# Reading a nanobody interface, change by change

The target is an antitoxin Xre/MbcA/ParS-like toxin-binding domain-containing protein from Rhodobacterales.

Target sequence: MDDAERKIDEMTAELRARFENEFGDPAEMLAQPSLQPVLEALDPDYSELQKAAWLVAPCEDLDDEMPLRAVQKGEIDRVVLAAQQTRDITIG

Starting nanobody, numbered sequentially rather than by an antibody scheme: QVQLVESGGGLVQAEGSLRLSCLVSGDYLLVAIMGWYRQAPGKQREFVARINPAGRTKYADSVRGRFTISKDNSKKTLYLQMGSLQPEDTAVYYCRLSYMEAYWGQGTQVTVSS

Predicted complex (target, then binder):
């Protein structure tokens, strides 16, 4: 591995570590059965970390509510609709 | 911790063009939803454009066809190419970054004269 590739891997690891410090393992979060309809609706090109980060960020399509919080309240259909907005529109 | 620095604003005549830039600290462009918003005097801040980490874009109806959002991960920079500018586009333009939290830049003024 050359130095540039190693630095990129280290920087990506830092972003994941920031997430893990605050919210725990992204993979464990995404494995929850209640989240599967939401994950199926998200942009299919999102990485694991990108999906997890979306779930915990204030979502404009949910009136700045965290999608994960809305799922925990049982508002699954609302969150699925918001997730669908990530797929909407022109590439590029 | 997260820093966003907008630039490229200024005074331009109607039908003119500008390109706004937003320099983003760290490697957040790799994972963040990025956006441009604007606020005209006496009005609420409004959505202009956003680009998700996978590269998909969305635009407000008022700017579709005239503005183009893009990013360059290697330069850690988000762009807004604005064409066919009208006086109604006059506003402070803000860069927004969403990764776990939402972060805002300080804004750059765009003034379009008739």
């Amino acid at each position: 591995m050359d130095d540039a590739e190693r630095k990129i891997d280290e920087m990506t690891a830092e972003l994941r570590a920031r997430f893990e410090n605050e919210f725990g393992d992204p993979a464990e979060m995404l494995a929850q059965p209640s989240l599967q309809p939401v994950l199926e609706a998200l942009d299919p090109d999102y990485s694991e970390l990108q999906k997890a980060a979306w779930l915990v960020a204030p979502c404009e399509d949910l009136d700045d509510e965290m999608p994960l919080r809305a799922v925990q309240k049982g508002e699954i259909d609302r969150v699925v609709l918001a997730a669908q907005q990530t797929r909407d529109i022109t590439i590029g | 911790q997260v820093q966003l620095v907008e630039s490229g604003g200024g005074l331009v005549q109607a039908e003119g063009s500008l390109r706004l830039s937003c320099l983003v600290s760290g490697d957040y462009l790799l994972v963040a939803i990025m956006g441009w918003y604007r606020q005209a005097p006496g009005k609420q801040r409004e959505f202009v454009a956003r680009i998700n980490p996978a590269g998909r874009t969305k635009y407000a109806d008022s700017v579709r066809g005239r503005f183009t959002i893009s990013k360059d991960n290697s330069k850690k920079t988000l762009y807004l190419q604005m064409g066919s500018l009208q006086p109604e586009d006059t506003a402070v333009y803000y860069c927004r970054l969403s990764y776990m939290e939402a972060y805002w830049g300080q804004g750059t003024q765009v003034t379009v004269s008739s």

All structures and binding effects described here come from computation, and none has been measured.

## 1. P53H and R96H

The binder's Pro53 rests against the target's Tyr46 and Gln50, and its Arg96 forms a salt bridge with target Glu60. Can histidine stand in for both?

This candidate is predicted to bind far worse than the parent sequence, here the starting nanobody, and has no reliable pose. Histidine offers neither proline's rigidity nor arginine's dependable charge, so either change could be responsible.

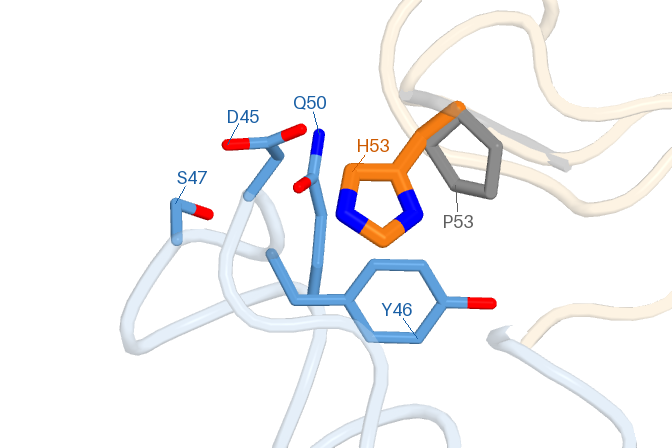
P53H is overlaid on the parent's pose near target Tyr46 and Gln50, with the old side chain gray, the new one orange and target residues blue. Only one of the repeated predictions is pictured each time, with dashes for its possible hydrogen bonds; only those that persist from model to model count as bonds in the text.

## 2. R96T and M100V

In CDR3, the binder's Arg96 pairs with target Glu60, while Met100 lies against the target's Arg18, Phe19, Glu22, Phe23 and Val56. What happens when both are shortened?

The changes are predicted to be severely damaging, leaving the binding mode uncertain. Threonine cannot form the salt bridge, and valine may fall short of the hydrophobic patch.

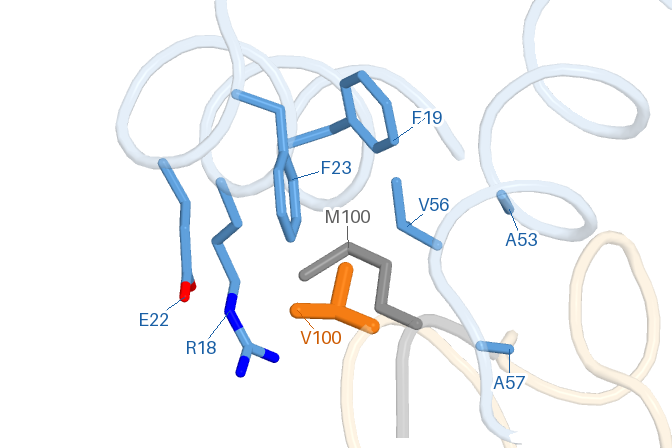
M100V is shown beside target Phe19, Phe23 and Val56.

## 3. K58Y and E101F

The binder's Lys58 hydrogen-bonds to target Gln85, and its Glu101 only grazes the target's Ala57 and Pro58. Would aromatic rings suit these positions?

The candidate is predicted to bind much worse. Without a dependable model of the complex, crowding by either ring is only a guess.

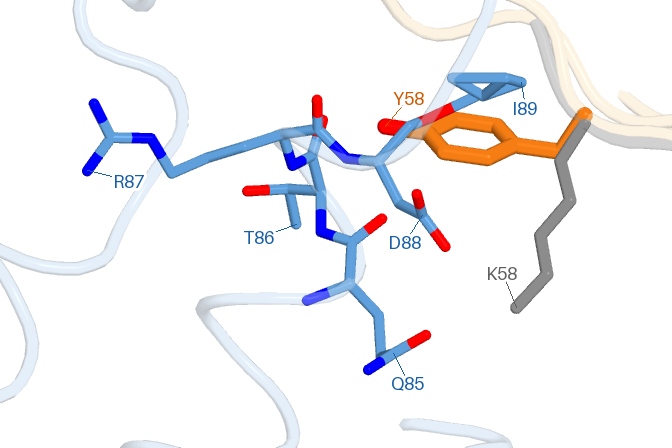
K58Y is overlaid on the parent's pose near target Gln85 and Asp88.

## 4. N52Q and T57I

In CDR2, the binder's Asn52 packs against target Tyr46 and hydrogen-bonds to Asp43 and the Thr86 backbone. Binder Thr57 hydrogen-bonds to the backbone of target Thr90. How much do modest substitutions matter here?

These are predicted to be highly damaging, and no convincing pose emerges. Glutamine's extra carbon may misplace the amide, while isoleucine lacks threonine's hydroxyl.

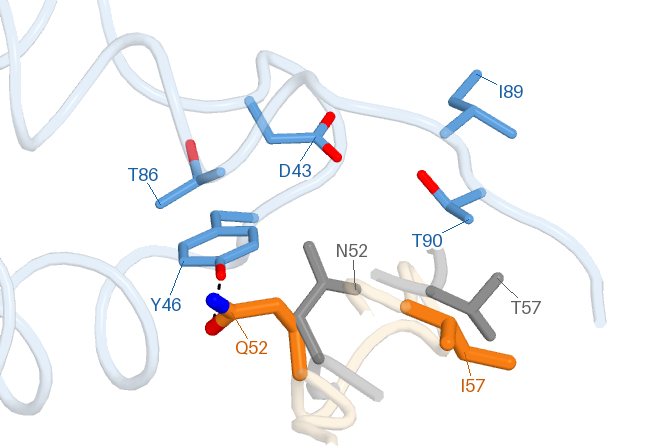
N52Q and T57I appear with target Asp43, Tyr46, Thr86 and Thr90.

## 5. A54Y and R96Y

The binder's Ala54 sits against the target's Asp45 and Tyr46, and Arg96 pairs with target Glu60. What would two tyrosines do?

Binding is predicted to be far worse, with no trustworthy placement. Tyrosine may be too large for position 54, but Arg96's charge is also gone, as in candidates 1 and 2.

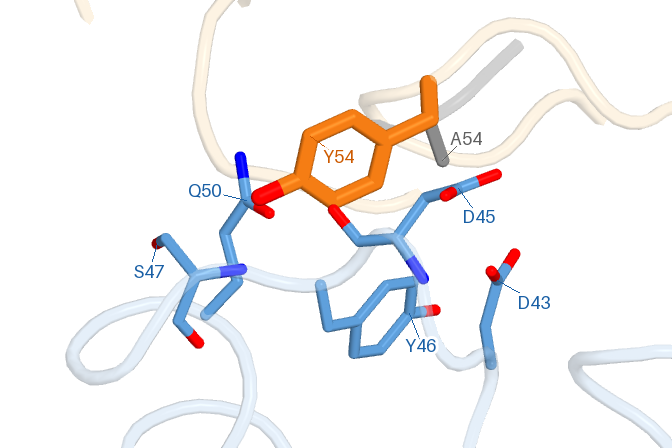
A54Y is overlaid on the parent's pose beside target Asp45 and Tyr46.

## 6. R56N and M100Y

The binder's Arg56 forms salt bridges with the target's Asp43 and Asp45 and leans on its Arg87. Binder Met100 covers the patch around target Phe23. How do asparagine and tyrosine compare?

This pair is predicted to be very damaging, and the pose becomes unreliable. Losing two salt bridges is a plausible cause, though tyrosine's hydroxyl could also be unwelcome among hydrophobic residues.

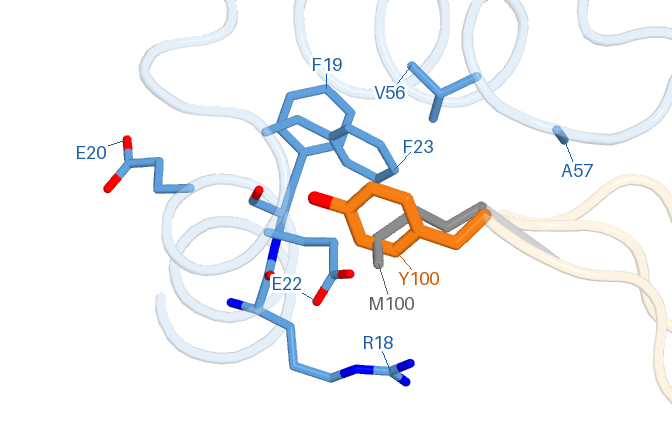
M100Y is overlaid on the parent's pose near target Phe19, Glu22 and Phe23.

## 7. K58N and A102Q

Binder Lys58 reaches target Gln85, whereas binder Ala102 hardly meets target Pro58. What comes of placing an amide at each?

The candidate is predicted to bind worse. Gln102 packs against target Pro58 and hydrogen-bonds to its backbone, but Asn58 only brushes target Gln85, and binder Val31 loses target Gln50. The new contacts apparently do not repay the losses.

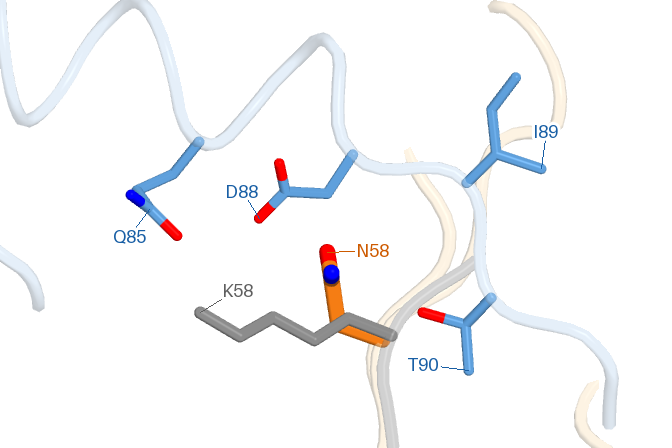
K58N is shown with target Gln85, Asp88 and Thr90.

## 8. R56L

The binder's Arg56 both packs against the target and pairs with its Asp43 and Asp45. Is leucine's hydrophobic bulk enough?

This single change is predicted to be severely damaging, with no credible pose. The acidic pair probably needs a positive partner, which could also account for candidate 6.

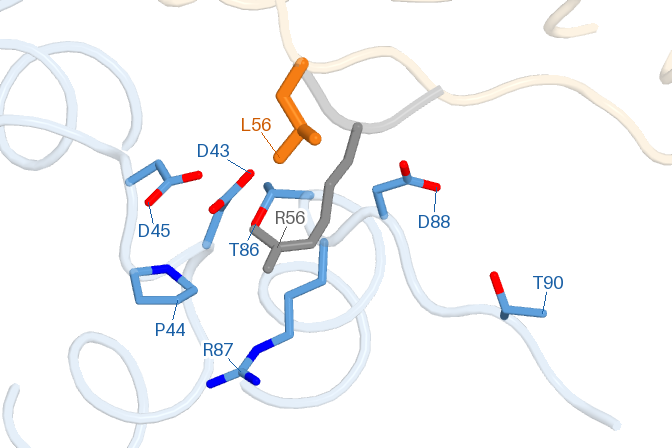
R56L appears beside target Asp43, Asp45 and Arg87.

## 9. L30I and N52H

The binder's Leu30 hydrogen-bonds through its backbone to target Gln50, and Asn52 links the target's Asp43, Tyr46 and Thr86. How do a leucine isomer and an imidazole ring fare?

Together they are predicted to bind far worse, and the complex cannot be modelled with confidence. Isoleucine retains the backbone groups, so disruption of Asn52's hydrogen bonds seems the likelier cause.

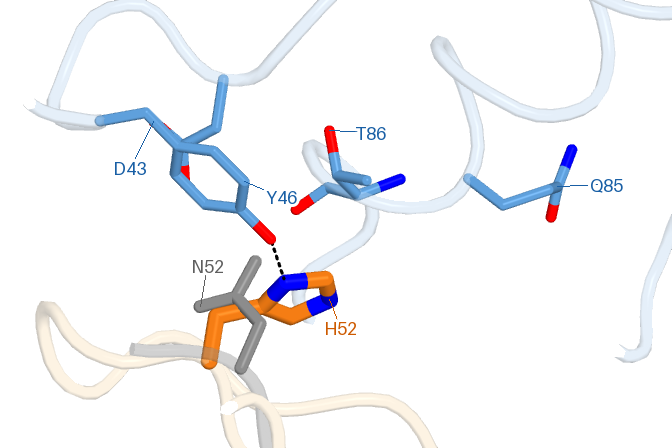
N52H is shown among target Asp43, Tyr46 and Thr86.

## 10. S98R

Binder Ser98 makes only glancing contact with the target's Ala57 and Pro58. What does an arginine do here, close to target Glu60?

It is predicted to be damaging. Arg98 packs against Glu60 without forming a salt bridge, while binder Met100 loses target Glu22 and binder Tyr103 loses its hydrogen bond to target Arg18. The long side chain may displace CDR3.

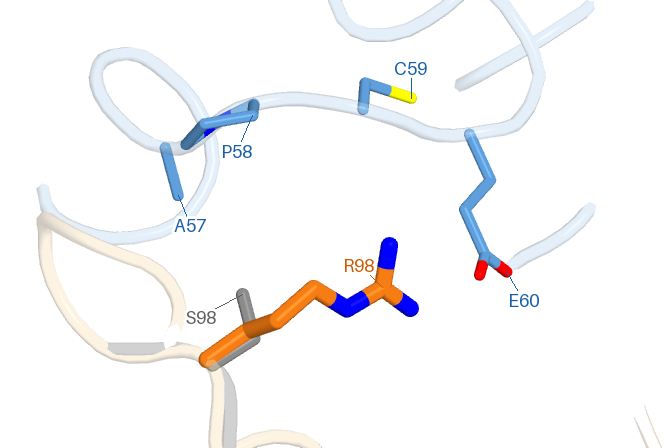
S98R appears with target Ala57, Pro58 and Glu60.

## 11. M100F

The binder's flexible Met100 spans the target's Arg18, Phe19, Glu22, Phe23 and Val56. How does a rigid ring compare?

The candidate is predicted to bind better and becomes the parent sequence. Phe100 packs against target Phe23 and Val56. Binder Asp27 and Val31 gain contacts with target Leu15 and Leu49 respectively, although Asp27 also nears the like-charged target Glu14, and binder Tyr28, Lys58 and Tyr99 each lose a hydrogen bond. Better hydrophobic packing may outweigh those costs.

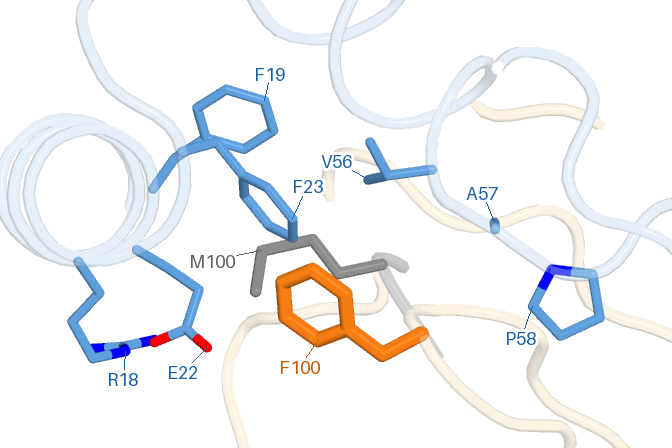
M100F is shown beside target Phe19, Phe23 and Val56.

## 12. Y28V and L30I

In CDR1, binder Tyr28 now rests on target Leu15. Binder Leu30 touches the target's Met11 and Thr12 and keeps its backbone bond to Gln50. What follows from two beta-branched replacements?

The pair is predicted to be advantageous, and both changes enter the parent sequence. Val28 scarcely reaches Leu15, Ile30 keeps Met11 and Gln50, and binder Arg56 loses a contact with target Ile89. These contacts do not explain the gain. Still, Ile30's presence here points further toward N52H as candidate 9's problem.

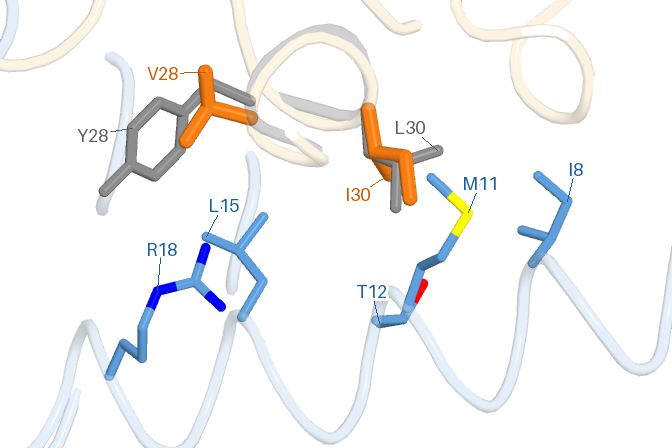
Y28V and L30I appear with target Met11, Thr12 and Leu15.

## 13. S98A and F100I

Binder Ser98 skims the target's Ala57 and Pro58, and Phe100 now lies against target Phe23 and Met66. What if both become aliphatic?

This candidate is predicted to bind better, so it takes over as the parent sequence. Ala98 packs against target Pro58, while Ile100 keeps Phe23 and makes a backbone-to-backbone hydrogen bond with target Val56. Smaller nonpolar side chains may let CDR3 settle closer, though neither change can be credited alone.

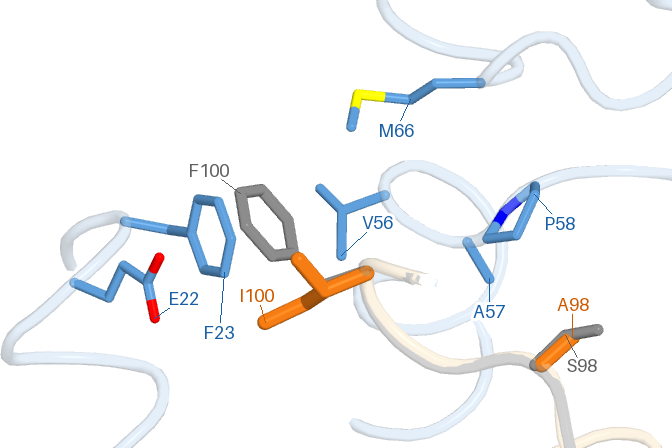
S98A and F100I are shown with target Phe23, Val56 and Pro58.

## 14. I33L and P53R

The binder's Ile33 lightly touches the target's Tyr46 and Trp54, and Pro53 packs against target Tyr46 and Gln50. How do leucine and arginine fit?

They are predicted to be highly damaging, with no dependable pose. As in candidate 1, replacing proline may crowd the site or loosen CDR2, but both candidates carry a second change.

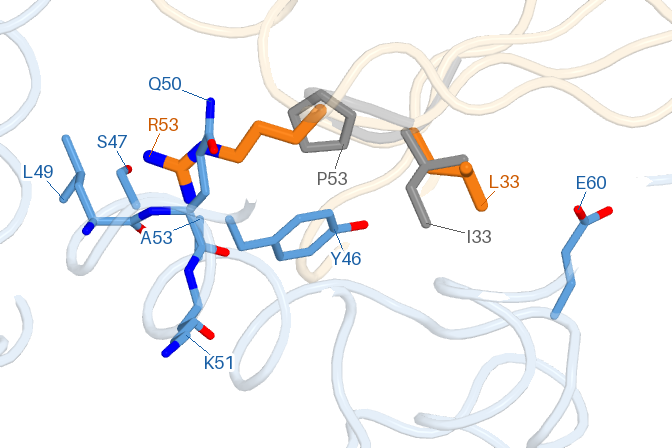
I33L and P53R are overlaid on the parent's pose near target Tyr46 and Gln50.

## 15. R50M

Binder Arg50 forms salt bridges with the target's Glu60 and Asp61. Can a long, neutral side chain do the job?

The candidate is predicted to bind worse. Met50 finds no lasting contact, binder Tyr37 stops packing against Glu60, and binder Lys58 loses the bond to target Gln85 that it had regained. Arginine's charge probably steadies this region.

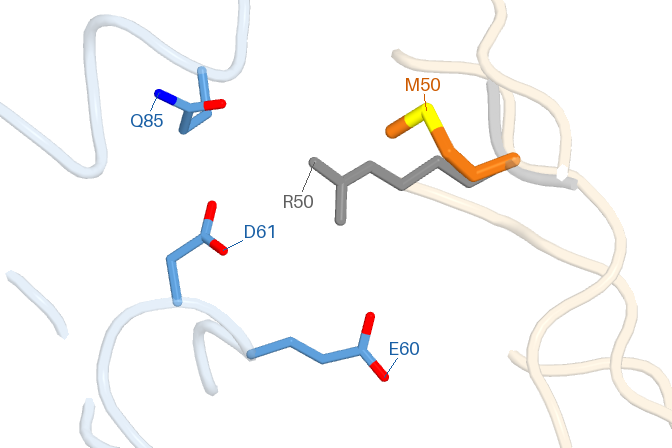
R50M appears near target Glu60, Asp61 and Gln85.

## 16. I33G and Y99W

Binder Ile33 lies at the fringe of target Tyr46 and Trp54, and binder Tyr99 rests on target Ala53. What happens when one shrinks and the other grows?

Binding is predicted to be worse. Gly33 makes no stable contact, Trp99 stays on Ala53, and binder Lys58 gains a salt bridge with target Asp88. However, binder Ala98 leaves target Pro58 and Ile100 loses its backbone bond, suggesting that CDR3 has shifted.

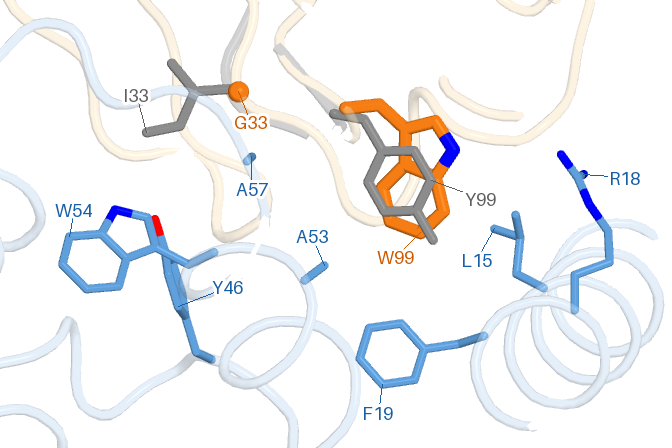
I33G and Y99W are shown with target Tyr46, Ala53 and Trp54.

## 17. R56W and I100W

The binder's Arg56 pairs with target Asp43 and Asp45, while Ile100 meets target Phe23 and Val56. What does tryptophan bring to each site?

The changes are predicted to be severely damaging, and the pose is uncertain. Losing Arg56 could suffice, as in candidate 8, so this says little about Trp100.

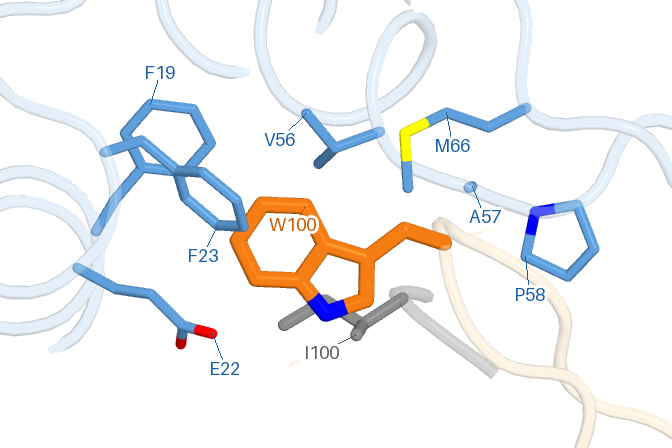
I100W is overlaid on the parent's pose near target Phe23, Val56 and Met66.

## 18. R50K and P53G

Binder Arg50 bridges target Glu60 and Asp61, and binder Pro53 sits against target Tyr46 and Gln50. What if the charge is kept and the proline ring removed?

This candidate is predicted to bind far worse. Lys50 pairs only with Glu60, and Gly53 trades packing for a backbone hydrogen bond to Gln50. Binder Thr57 gains a bond to target Thr90, but binder Asn52 and Lys58 lose theirs to target Thr86 and Gln85. Lysine's smaller charged group and a looser CDR2 may both contribute.

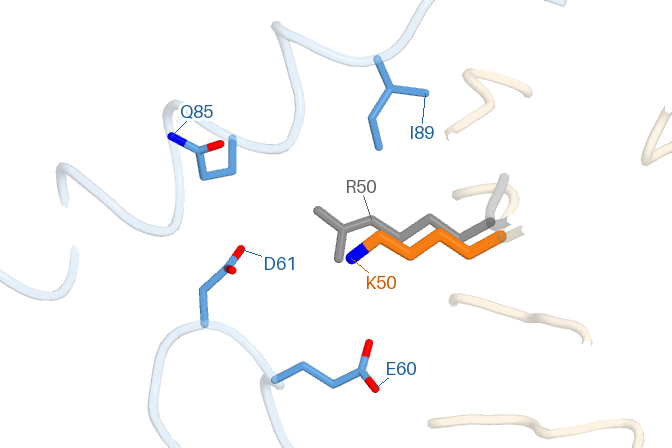
R50K appears beside target Glu60 and Asp61.

## What this target wants

Candidate 13 is the best overall. It carries Y28V, L30I, S98A and M100I, has a confidently modelled interface, and is predicted to bind far better than the starting nanobody.

Final sequence: QVQLVESGGGLVQAEGSLRLSCLVSGDVLIVAIMGWYRQAPGKQREFVARINPAGRTKYADSVRGRFTISKDNSKKTLYLQMGSLQPEDTAVYYCRLAYIEAYWGQGTQVTVSS

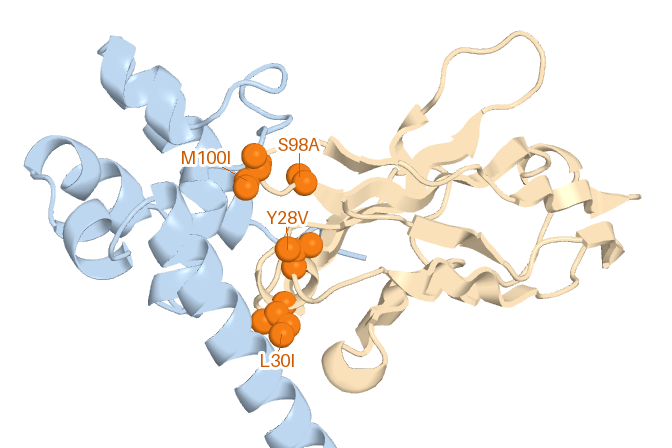
The final complex is shown with the target pale blue, the binder pale orange and side chains that differ from the start as orange spheres.

The predictions favor binder arginines facing the target's acidic residues: Arg56 at Asp43 and Asp45, Arg50 at Glu60 and Asp61, and Arg96 at Glu60 and Asp64. Single changes support the first two, whereas Arg96 is only ever replaced alongside another residue. They also favor keeping the binder's compact Asn52, Pro53 and Ala54 around target Tyr46, and Lys58 within reach of target Gln85, though that evidence likewise comes from paired changes.

Elsewhere, the models prefer nonpolar side chains of suitable size: binder Ile30 and Val31 along target Met11 and Leu15, alanine at binder position 98 against target Pro58, and isoleucine or phenylalanine at position 100 against target Phe23. They argue against neutralizing the arginines, putting a long charged residue at position 98, or adding a contact at the expense of established ones.